Reading a nanobody interface with a Roseburia anti-sigma factor antagonist

The target is an anti-sigma factor antagonist from Roseburia, or possibly one domain of it, and the binder is a 124-residue nanobody. All structures and binding effects here are computed rather than measured, and may be mistaken.

Target sequence: MEAAYRKEADCMIVPMPREVDHHVAGNMSREIDLLAESWHVHRIVFDFAGTDFMDSSGIGILIGRKKTMDMHAGKVTAVNLGERVYKIFEKSGLFQIISLEEEEK

Starting design: EVQLVESGGGVVQPGRSLRLSCAASGFTVSEAELHWVRQAPGKGLEWIGNIRSDGDIDYNPSLKSLVTISRDDSTNTLYLQMNSLRAEDTAIYYCARVHPLDRTGDNGEVRLYWGKGTLVTVSS

The two are predicted to dock like this:
Amino acid sequence: MEAAYRKEADCMIVPMPREVDHHVAGNMSREIDLLAESWHVHRIVFDFAGTDFMDSSGIGILIGRKKTMDMHAGKVTAVNLGERVYKIFEKSGLFQIISLEEEEK
Amino acid sequence: EVQLVESGGGVVQPGRSLRLSCAASGFTVSEAELHWVRQAPGKGLEWIGNIRSDGDIDYNPSLKSLVTISRDDSTNTLYLQMNSLRAEDTAIYYCARVHPLDRTGDNGEVRLYWGKGTLVTVSS
């Protein structure tokens, strides 16, 4: 599936697909890694606005990018979590390493 | 249709040099942002470098002394020259195009197009 990644200053916005599973995880991981390095980003924002489901492959995308960004003192955050994805974050422990950026204002 | 086809891989002895090619179709390489990346068995993706439409080249600092990126506009082909190859250079090598969607501003969207890769095995 074609993804449209967006750069905003030193931040990269990653729109997550409707189902984040093994069908997309490998390709997404390599595209994110290429852009994060070539754009010299300091923050990756995963946008779950269109996402209904995520499995262990999707969790791996997030963990892998967190490890990479930590080596550069960067950040990984998430926005627009729906109820189902929010529960997955809770049960998997992802909130321990990835911050939400939704509606604090 | 945008296509990228890597070639030039194969088995090579340590210490040798190898030149990889990426033949492009469906777009003009001199107007594109093109990247080389590689993935060793069981490892994550490693970015090698890029060449931008203005001709500027940027390299992964850890690989800069070992690789050279160039492009031949007359054959619409991207090249990767690799020198002093070691076993750790064994990987599938990919070329990729980062294509801006036709939007205004610095925050425009991009899409990526990938070749299928060419395998380089460095073995004695």
């Amino acid at each position: 599936m074609e993804a449209a990644y967006r750069k905003e200053a030193d931040c990269m916005i990653v729109p997550m697909p409707r189902e984040v599973d093994h069908h997309v995880a490998g390709n997404m991981s390599r595209e994110i890694d290429l852009l994060a390095e070539s754009w010299h980003v300091h923050r990756i924002v995963f946008d779950f606005a269109g996402t209904d489901f995520m499995d262990s492959s999707g969790i791996g995308i997030l963990i892998g990018r967190k490890k990479t960004m930590d080596m550069h003192a960067g950040k990984v955050t998430a926005v627009n979590l729906g109820e189902r994805v929010y529960k997955i974050f809770e049960k998997s422990g992802l909130f321990q390493i990835i911050s939400l950026e939704e509606e604090e204002k | 249709e945008v296509q990228l086809v890597e070639s030039g891989g194969g088995v090579v002895q340590p210490g040798r040099s190898l030149r990889l090619s990426c033949a492009a179709s469906g777009f003009t390489v001199s107007e594109a942002e093109l990247h080389w990346v590689r993935q060793a068995p069981g490892k994550g993706l490693e970015w090698i470098g890029n060449i931008r439409s203005d001709g500027d080249i940027d390299y992964n600092p850890s690989l800069k002394s070992l690789v050279t990126i160039s492009r031949d506009d007359s054959t619409n082909t991207l090249y990767l020259q690799m020198n002093s190859l070691r076993a750790e250079d064994t990987a599938i090598y990919y070329c990729a195009r980062v294509h801006p969607l036709d939007r205004t501003g610095d925050n425009g969207e991009v899409r990526l197009y990938w070749g299928k890769g060419t395998l380089v095995t460095v073995s004695s």

Numbering runs sequentially along each chain, with no antibody scheme. Residues belong to the binder unless marked as the target's.

The starting design rests against a target helix. His35 in CDR1 and the framework's Val37 meet target Leu34, while Val98 in CDR3 meets target Leu35. Elsewhere in the framework, Leu45 lies against target Arg30, Trp47 against target Glu37 and Ser38, and Trp114 against target Arg30, Glu31 and Leu34, with a hydrogen bond to that glutamate.

CDR3 also runs beside a target strand. Val110 makes a backbone hydrogen bond with target Tyr5 and nestles among target Tyr5, Leu35 and Trp39. Glu109 contacts target Ala4, Arg111 forms a salt bridge with target Glu2, and Leu112 spans strand and helix. Each candidate is made from, and compared with, the best design so far, called the template.

1. Problem: Is N107D+L112Q worth making? Solution: Probably not; binding is predicted to fall sharply. In the template, Asn107 only grazes target Arg6 and Lys7, whereas Leu112 sits against target Tyr5, Glu31, Leu34 and Leu35. The candidate has no reliable modelled pose. A polar glutamine may suit that largely hydrophobic patch poorly, though its effect cannot be separated from that of N107D.

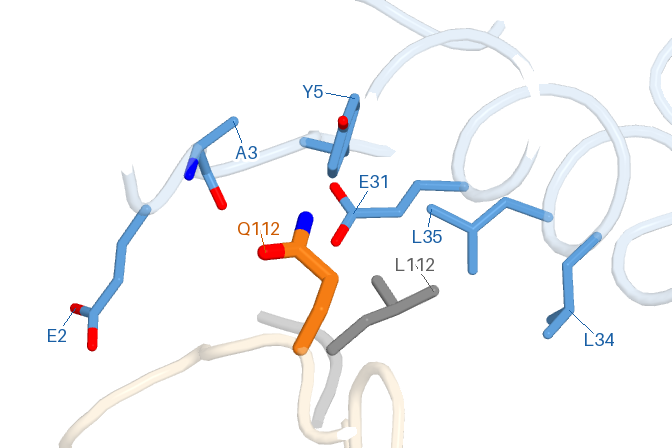
L112Q, laid onto the template's pose near target Tyr5, Glu31, Leu34 and Leu35, with the old side chain gray, the new one orange and target residues blue. Dashes in these pictures mark polar contacts in a single prediction; the text follows the consensus of the predictions, so the two can differ.

2. Problem: Is binding preserved in the R111K+L112V candidate? Solution: Preserved and improved, by prediction. Lys111 gives up the salt bridge to target Glu2, and the shorter Val112 keeps only target Glu31 and Leu35 of its former partners. Elsewhere, Asn60 gains a hydrogen bond to target Glu37. The local losses do not explain the gain, although the binder may settle differently. This candidate becomes the template.

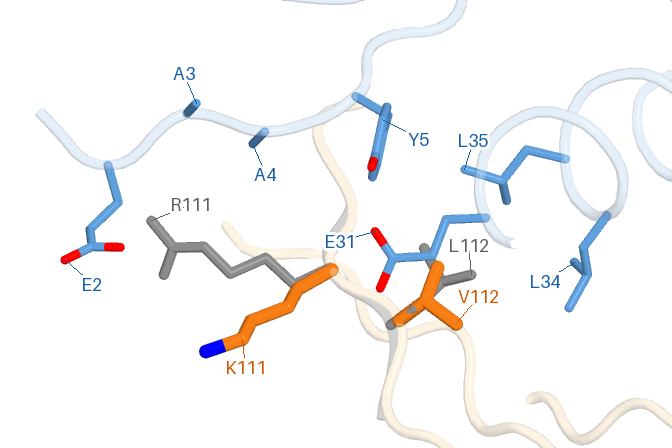
R111K+L112V, with target Glu2, Tyr5, Glu31, Leu34 and Leu35.

3. Problem: Is there reason to worry that D58N harms binding? Solution: Yes, binding is predicted to worsen. Asp58 in CDR2 lightly touches target His40, but Asn58 has no lasting contact, and the bond from Asn60 to target Glu37 disappears. Since the two side chains are similar in size, the carboxylate's charge or hydrogen bonding may be what matters.

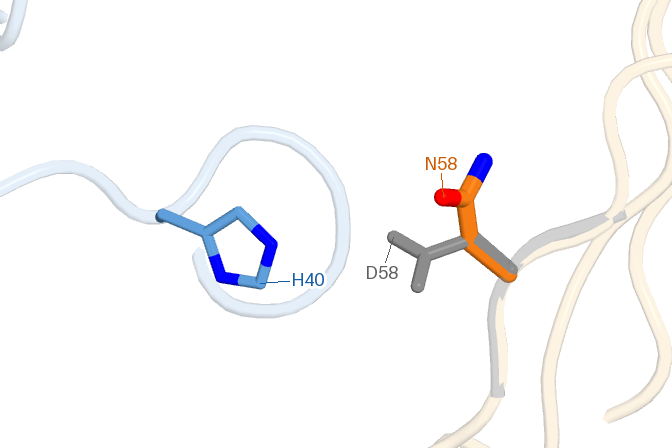
D58N beside target His40.

4. Problem: Does A96M bring stronger binding than the template's? Solution: No, predicted binding weakens greatly. Ala96, at the base of CDR3, just reaches target Leu34, and with methionine there the binder cannot be placed with confidence. A hydrophobic neighbour does not guarantee spare room, and the longer side chain may crowd the interface or the nanobody itself.

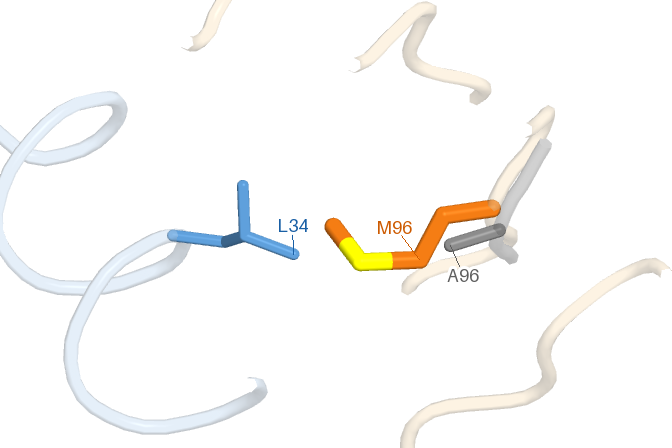
A96M beside target Leu34.

5. Problem: Is binding gained or reduced with K111R? Solution: Gained, according to the prediction. Lys111 has no steady partner, while the restored arginine brushes target Glu2 and Ala3. Its broad guanidinium group may reach the acidic side chain more readily, though the contact is faint. The candidate becomes the template, differing from the start only by L112V.

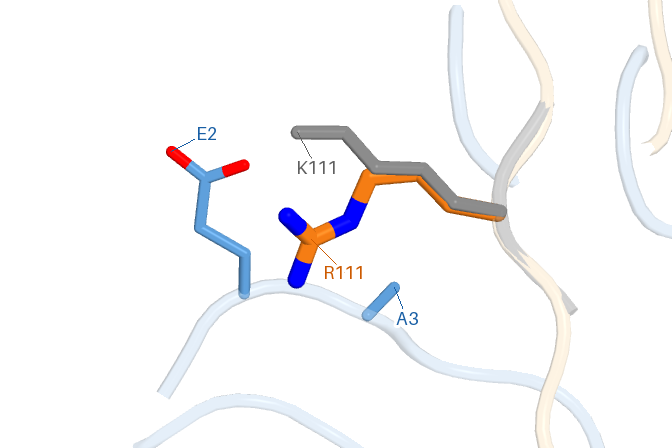
K111R near target Glu2 and Ala3.

6. Problem: Would H35M+L101N+E109V be worthwhile? Solution: Probably not; a large loss of binding is predicted. In the template, His35 rests on target Leu34, Leu101 skims target Ala4, and Glu109 lies against target Ala4 and Arg6. No dependable pose emerges for the candidate. Losing the histidine ring could disturb the fit on the helix, but any of the three mutations may contribute.

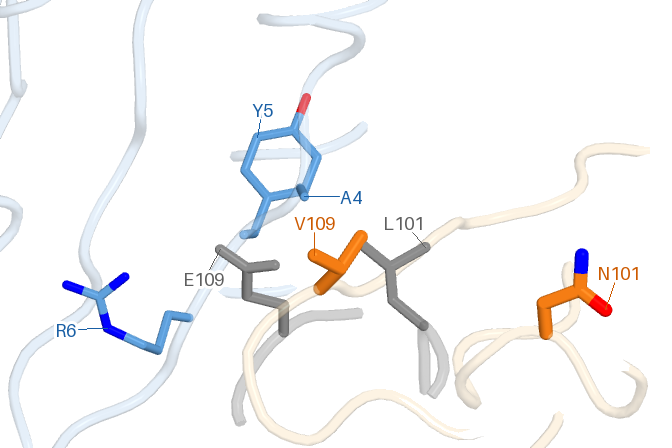
L101N+E109V, superimposed on the template's pose, with target Ala4, Tyr5 and Arg6.

7. Problem: Does the H35Y+V110L candidate preserve binding? Solution: No, predicted binding is much reduced. Both mutations enlarge residues already in contact, His35 with target Leu34 and Val110 with target Tyr5, Leu35 and Trp39. The new placement is too uncertain to assign contacts. Crowding is plausible, and leucine also lacks the beta branching that suits valine to pairing with a strand.

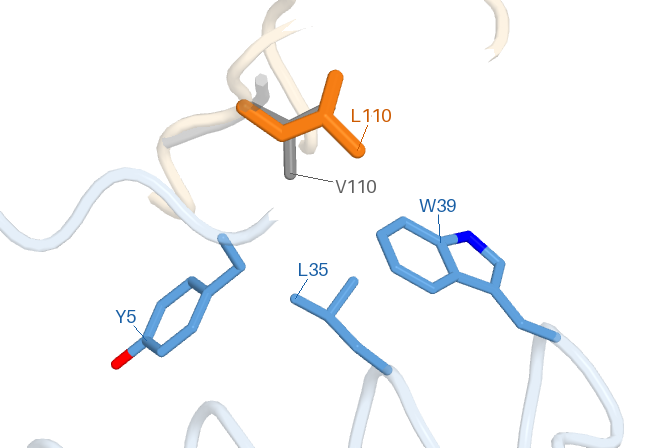
V110L among target Tyr5, Leu35 and Trp39.

8. Problem: Should A96S+N107V raise concern about binding? Solution: Yes, binding is expected to decline. Ser96 grazes target Leu34 just as alanine does, and Val107 keeps asparagine's light touch on target Arg6. One site becomes more polar and the other less so, but the unchanged contacts leave the loss unexplained.

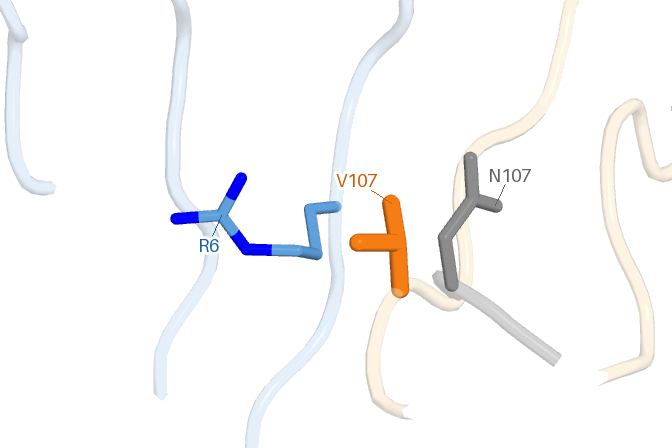
N107V beside target Arg6.

9. Problem: Does G108W strengthen binding relative to the template? Solution: No; predicted binding is about the same. Gly108 lies loosely beside target Tyr5, Arg6 and Lys7. Trp108 forms a backbone hydrogen bond with target Lys7, while Val110 loses its packing against target Tyr5. These changes may offset each other, and the new bond makes no direct use of the indole ring. The template keeps glycine.

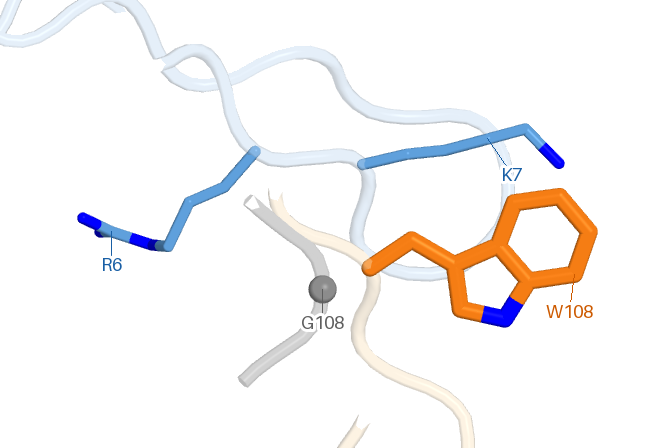
G108W near target Arg6 and Lys7.

10. Problem: Does binding rise or fall with V110L+R111P? Solution: It is predicted to fall steeply. The template's Val110 pairs with the backbone of target Tyr5, and Arg111 brushes target Glu2 and Ala3; the candidate finds no convincing pose. Proline restricts the backbone and removes an amide hydrogen, which could distort this stretch. V110L also appears in candidate 7, making it suspect without isolating it.

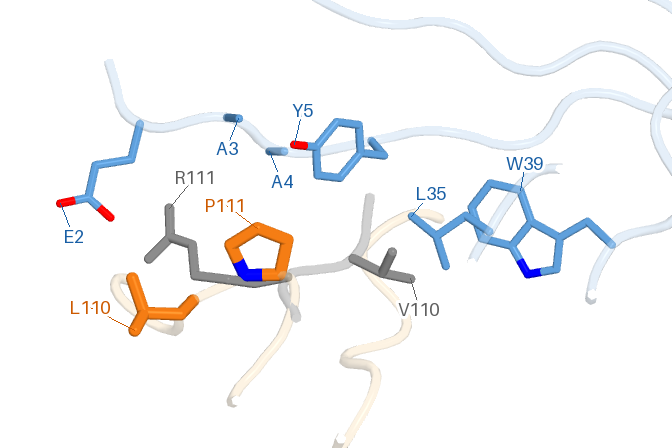
V110L+R111P, overlaid on the template's pose, with target Glu2, Tyr5, Leu35 and Trp39.

11. Problem: Is H35L+V98F+V110I a worthwhile change? Solution: Probably not; computed binding is far weaker. His35, Val98 and Val110 together cover target Leu34, Leu35, Tyr5 and Trp39, and their replacements yield no trustworthy pose. All the new side chains are hydrophobic, which suggests that this patch needs a particular shape as well as a nonpolar partner.

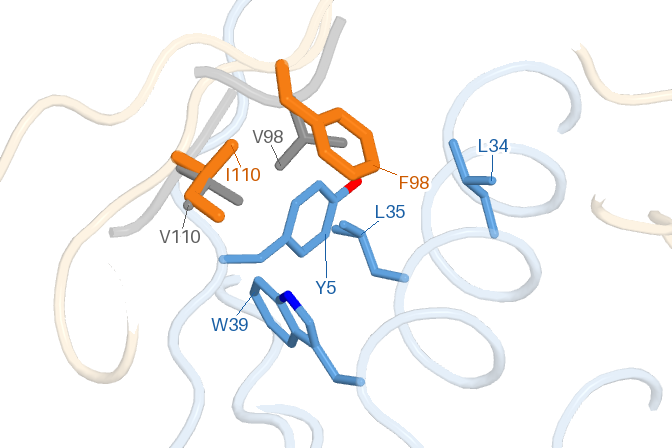
V98F+V110I, with target Tyr5, Leu34, Leu35 and Trp39.

12. Problem: Is binding maintained with H35W+G108Y+R111H? Solution: No, it drops heavily in the prediction. Bulky rings replace His35, which presses on target Leu34, and Gly108, which skirts the target strand. Histidine shortens the reach of position 111 toward target Glu2. The resulting pose is uncertain. Because position 108 tolerates tryptophan, the other two mutations seem likelier causes.

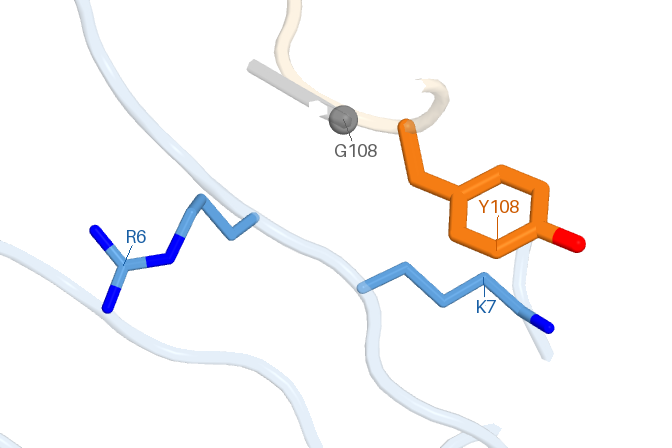
G108Y near target Arg6 and Lys7.

13. Problem: Should one fear for binding with D58Y+E109I+R111M? Solution: Yes, binding is predicted to be far worse. In the current template Asp58 hydrogen-bonds to target His40, and Tyr58 loses that contact. Ile109 keeps glutamate's contacts with target Ala4 and Arg6, while Met111 trades arginine's light touch for packing on target Glu2 and Ala4. Asn107 also gains contact with target Glu8, and Gly108 a backbone bond with target Lys7. The lost hydrogen bond and altered charges may outweigh these additions.

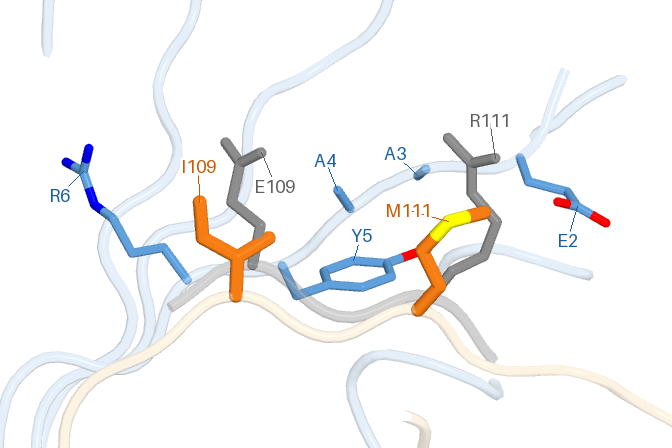
E109I+R111M beside target Glu2, Ala4 and Arg6.

14. Problem: Does H35M+E109W+V112Y bind more strongly than the template? Solution: No, modelled binding weakens severely. His35 normally meets target Leu34, Glu109 meets target Ala4 and Arg6, and Val112 meets target Glu31 and Leu35. The candidate cannot be positioned reliably. Two large aromatics may overfill the CDR3 interface, and H35M, shared with candidate 6, may also play a part.

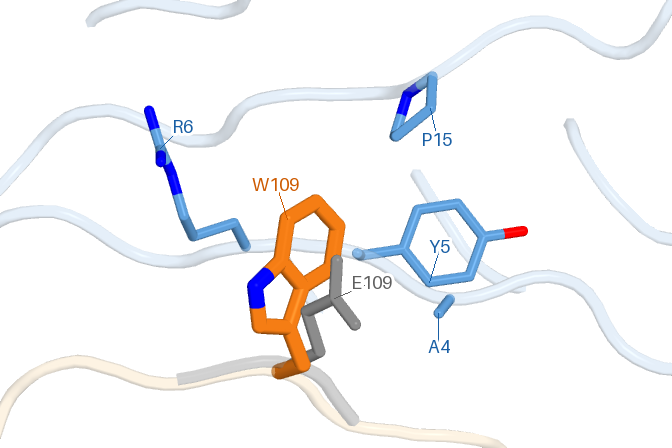
E109W, with target Ala4, Tyr5, Arg6 and Pro15.

15. Problem: Is binding gained or lost with N50H+D58G? Solution: A large loss is predicted. In CDR2, Asn50 grazes target Ser38 and Asp58 bonds to target His40, but neither replacement holds a steady contact. Along with the asparagine and tyrosine results, this suggests that Asp58 is a useful polar anchor, though N50H may share the blame.

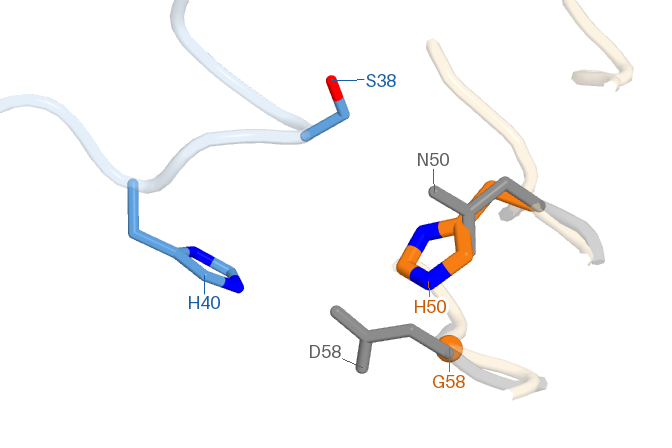
N50H+D58G near target Ser38 and His40.

16. Problem: Is G108L+E109I+V112L worth adopting? Solution: Probably, yes. A gain in binding is predicted. Leu108 replaces glycine's loose contacts with a backbone hydrogen bond to target Lys7. Ile109 packs against target Arg6 but no longer target Ala4. Leu112 regains target Tyr5 and Leu34, while Val110 stops packing against that tyrosine. Longer backbone pairing may help, perhaps supported by isoleucine's preference for strands, although the same bond brings no gain in candidate 9. All three mutations enter the template.

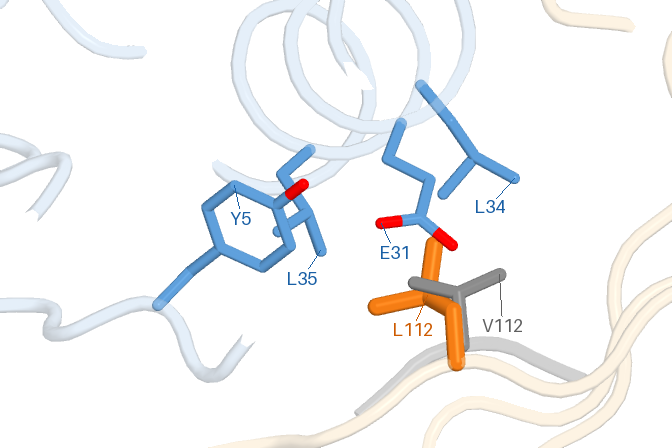
V112L among target Tyr5, Glu31, Leu34 and Leu35.

17. Problem: Is binding preserved with D106E+V110F+R111K? Solution: No, it is predicted to be greatly reduced. Glu106 loses aspartate's faint contacts with target Lys7, Glu8 and Ala9. Phe110 keeps the backbone bond and target Trp39 but loses target Leu35, and Ile109 shifts from target Arg6 to target Ala4. Lys111 lacks the salt bridge to target Glu2 that arginine makes in this template. An oversized ring may displace the loop, with the missing salt bridge adding to the cost.

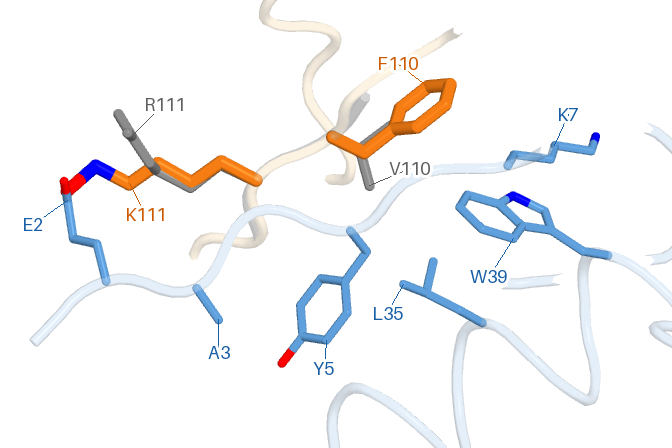
V110F+R111K, with target Glu2, Tyr5, Leu35 and Trp39.

18. Problem: Is V98I+D106E+L108Y cause for concern? Solution: Yes, binding is expected to worsen greatly. Ile98 still meets target Leu35, and Glu106 remains at the fringe near target Lys7 and Glu8. Tyr108 retains the backbone bond and adds packing against target Lys7 and Trp39, while Ile109 picks up target Ala4. These contacts do not account for the loss.

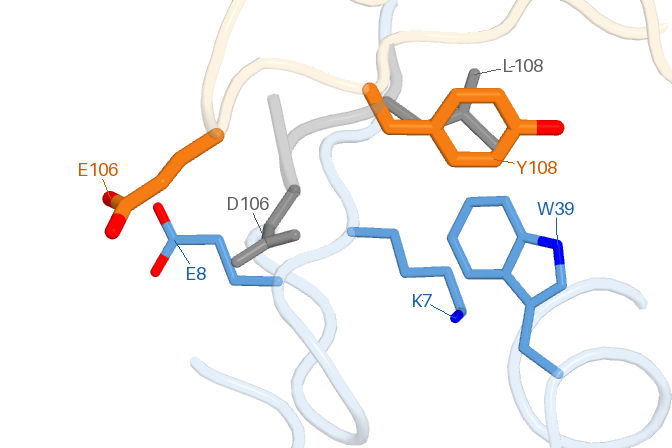
D106E+L108Y near target Lys7, Glu8 and Trp39.

19. Problem: Does R111D give stronger binding than the template? Solution: No, predicted binding weakens. Arg111 lies against target Glu2 and forms a salt bridge with it, whereas Asp111 has no stable partner. The mutation puts a short, negative side chain near a negative target residue, probably replacing attraction with repulsion.

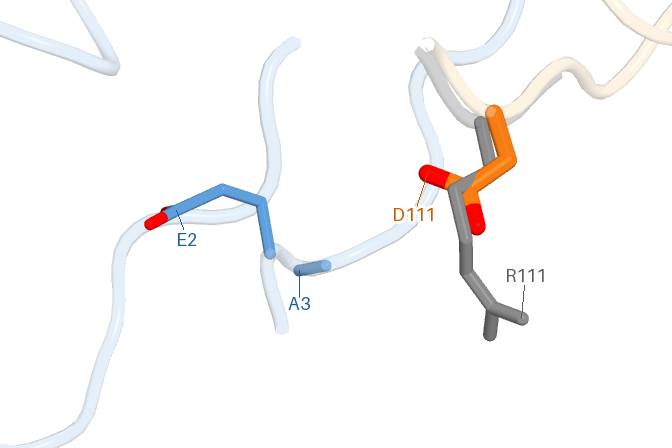
R111D near target Glu2 and Ala3.

The best design overall is candidate 16, which is predicted to bind far better than the start and has a confidently modelled interface. With Arg111 and Leu112 both back in place, it differs from the start only by G108L+E109I.

Final design: EVQLVESGGGVVQPGRSLRLSCAASGFTVSEAELHWVRQAPGKGLEWIGNIRSDGDIDYNPSLKSLVTISRDDSTNTLYLQMNSLRAEDTAIYYCARVHPLDRTGDNLIVRLYWGKGTLVTVSS

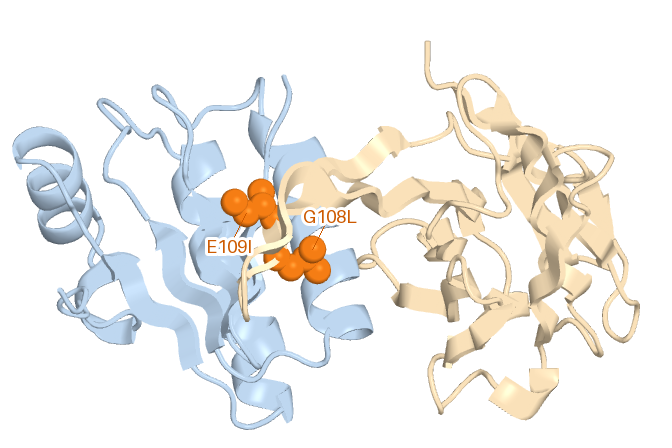
The final complex, with the target pale blue, the binder pale orange and the side chains that differ from the start as orange spheres.

The predictions favor a binder that covers the target helix while pairing CDR3 with the neighbouring strand. On the helix, His35, Val37 and Val98 cover target Leu34 and Leu35, flanked by the large hydrophobic framework residues Leu45, Trp47 and Trp114. Position 112 suits an aliphatic side chain: valine is favored in the starting background, while leucine serves in the best design.

Along the strand, the favored arrangement has backbone bonds from Leu108 to target Lys7 and from a compact Val110 to target Tyr5. Leu108 and Ile109 earn their credit as a pair, and beside them Asn107 hydrogen-bonds to target Arg6. At the edges, the predictions prefer arginine at 111, facing target Glu2, and aspartate at 58, near target His40.

They disfavor a negative charge at 111, replacement of Asp58 and a long side chain in place of Ala96. Every candidate that alters His35 or Val110, or puts glutamine or tyrosine at 112, also fares much worse, though always alongside other mutations. Extra bulk and extra contacts are thus poor guides to predicted binding here, and close fit with suitable charge appears to matter more.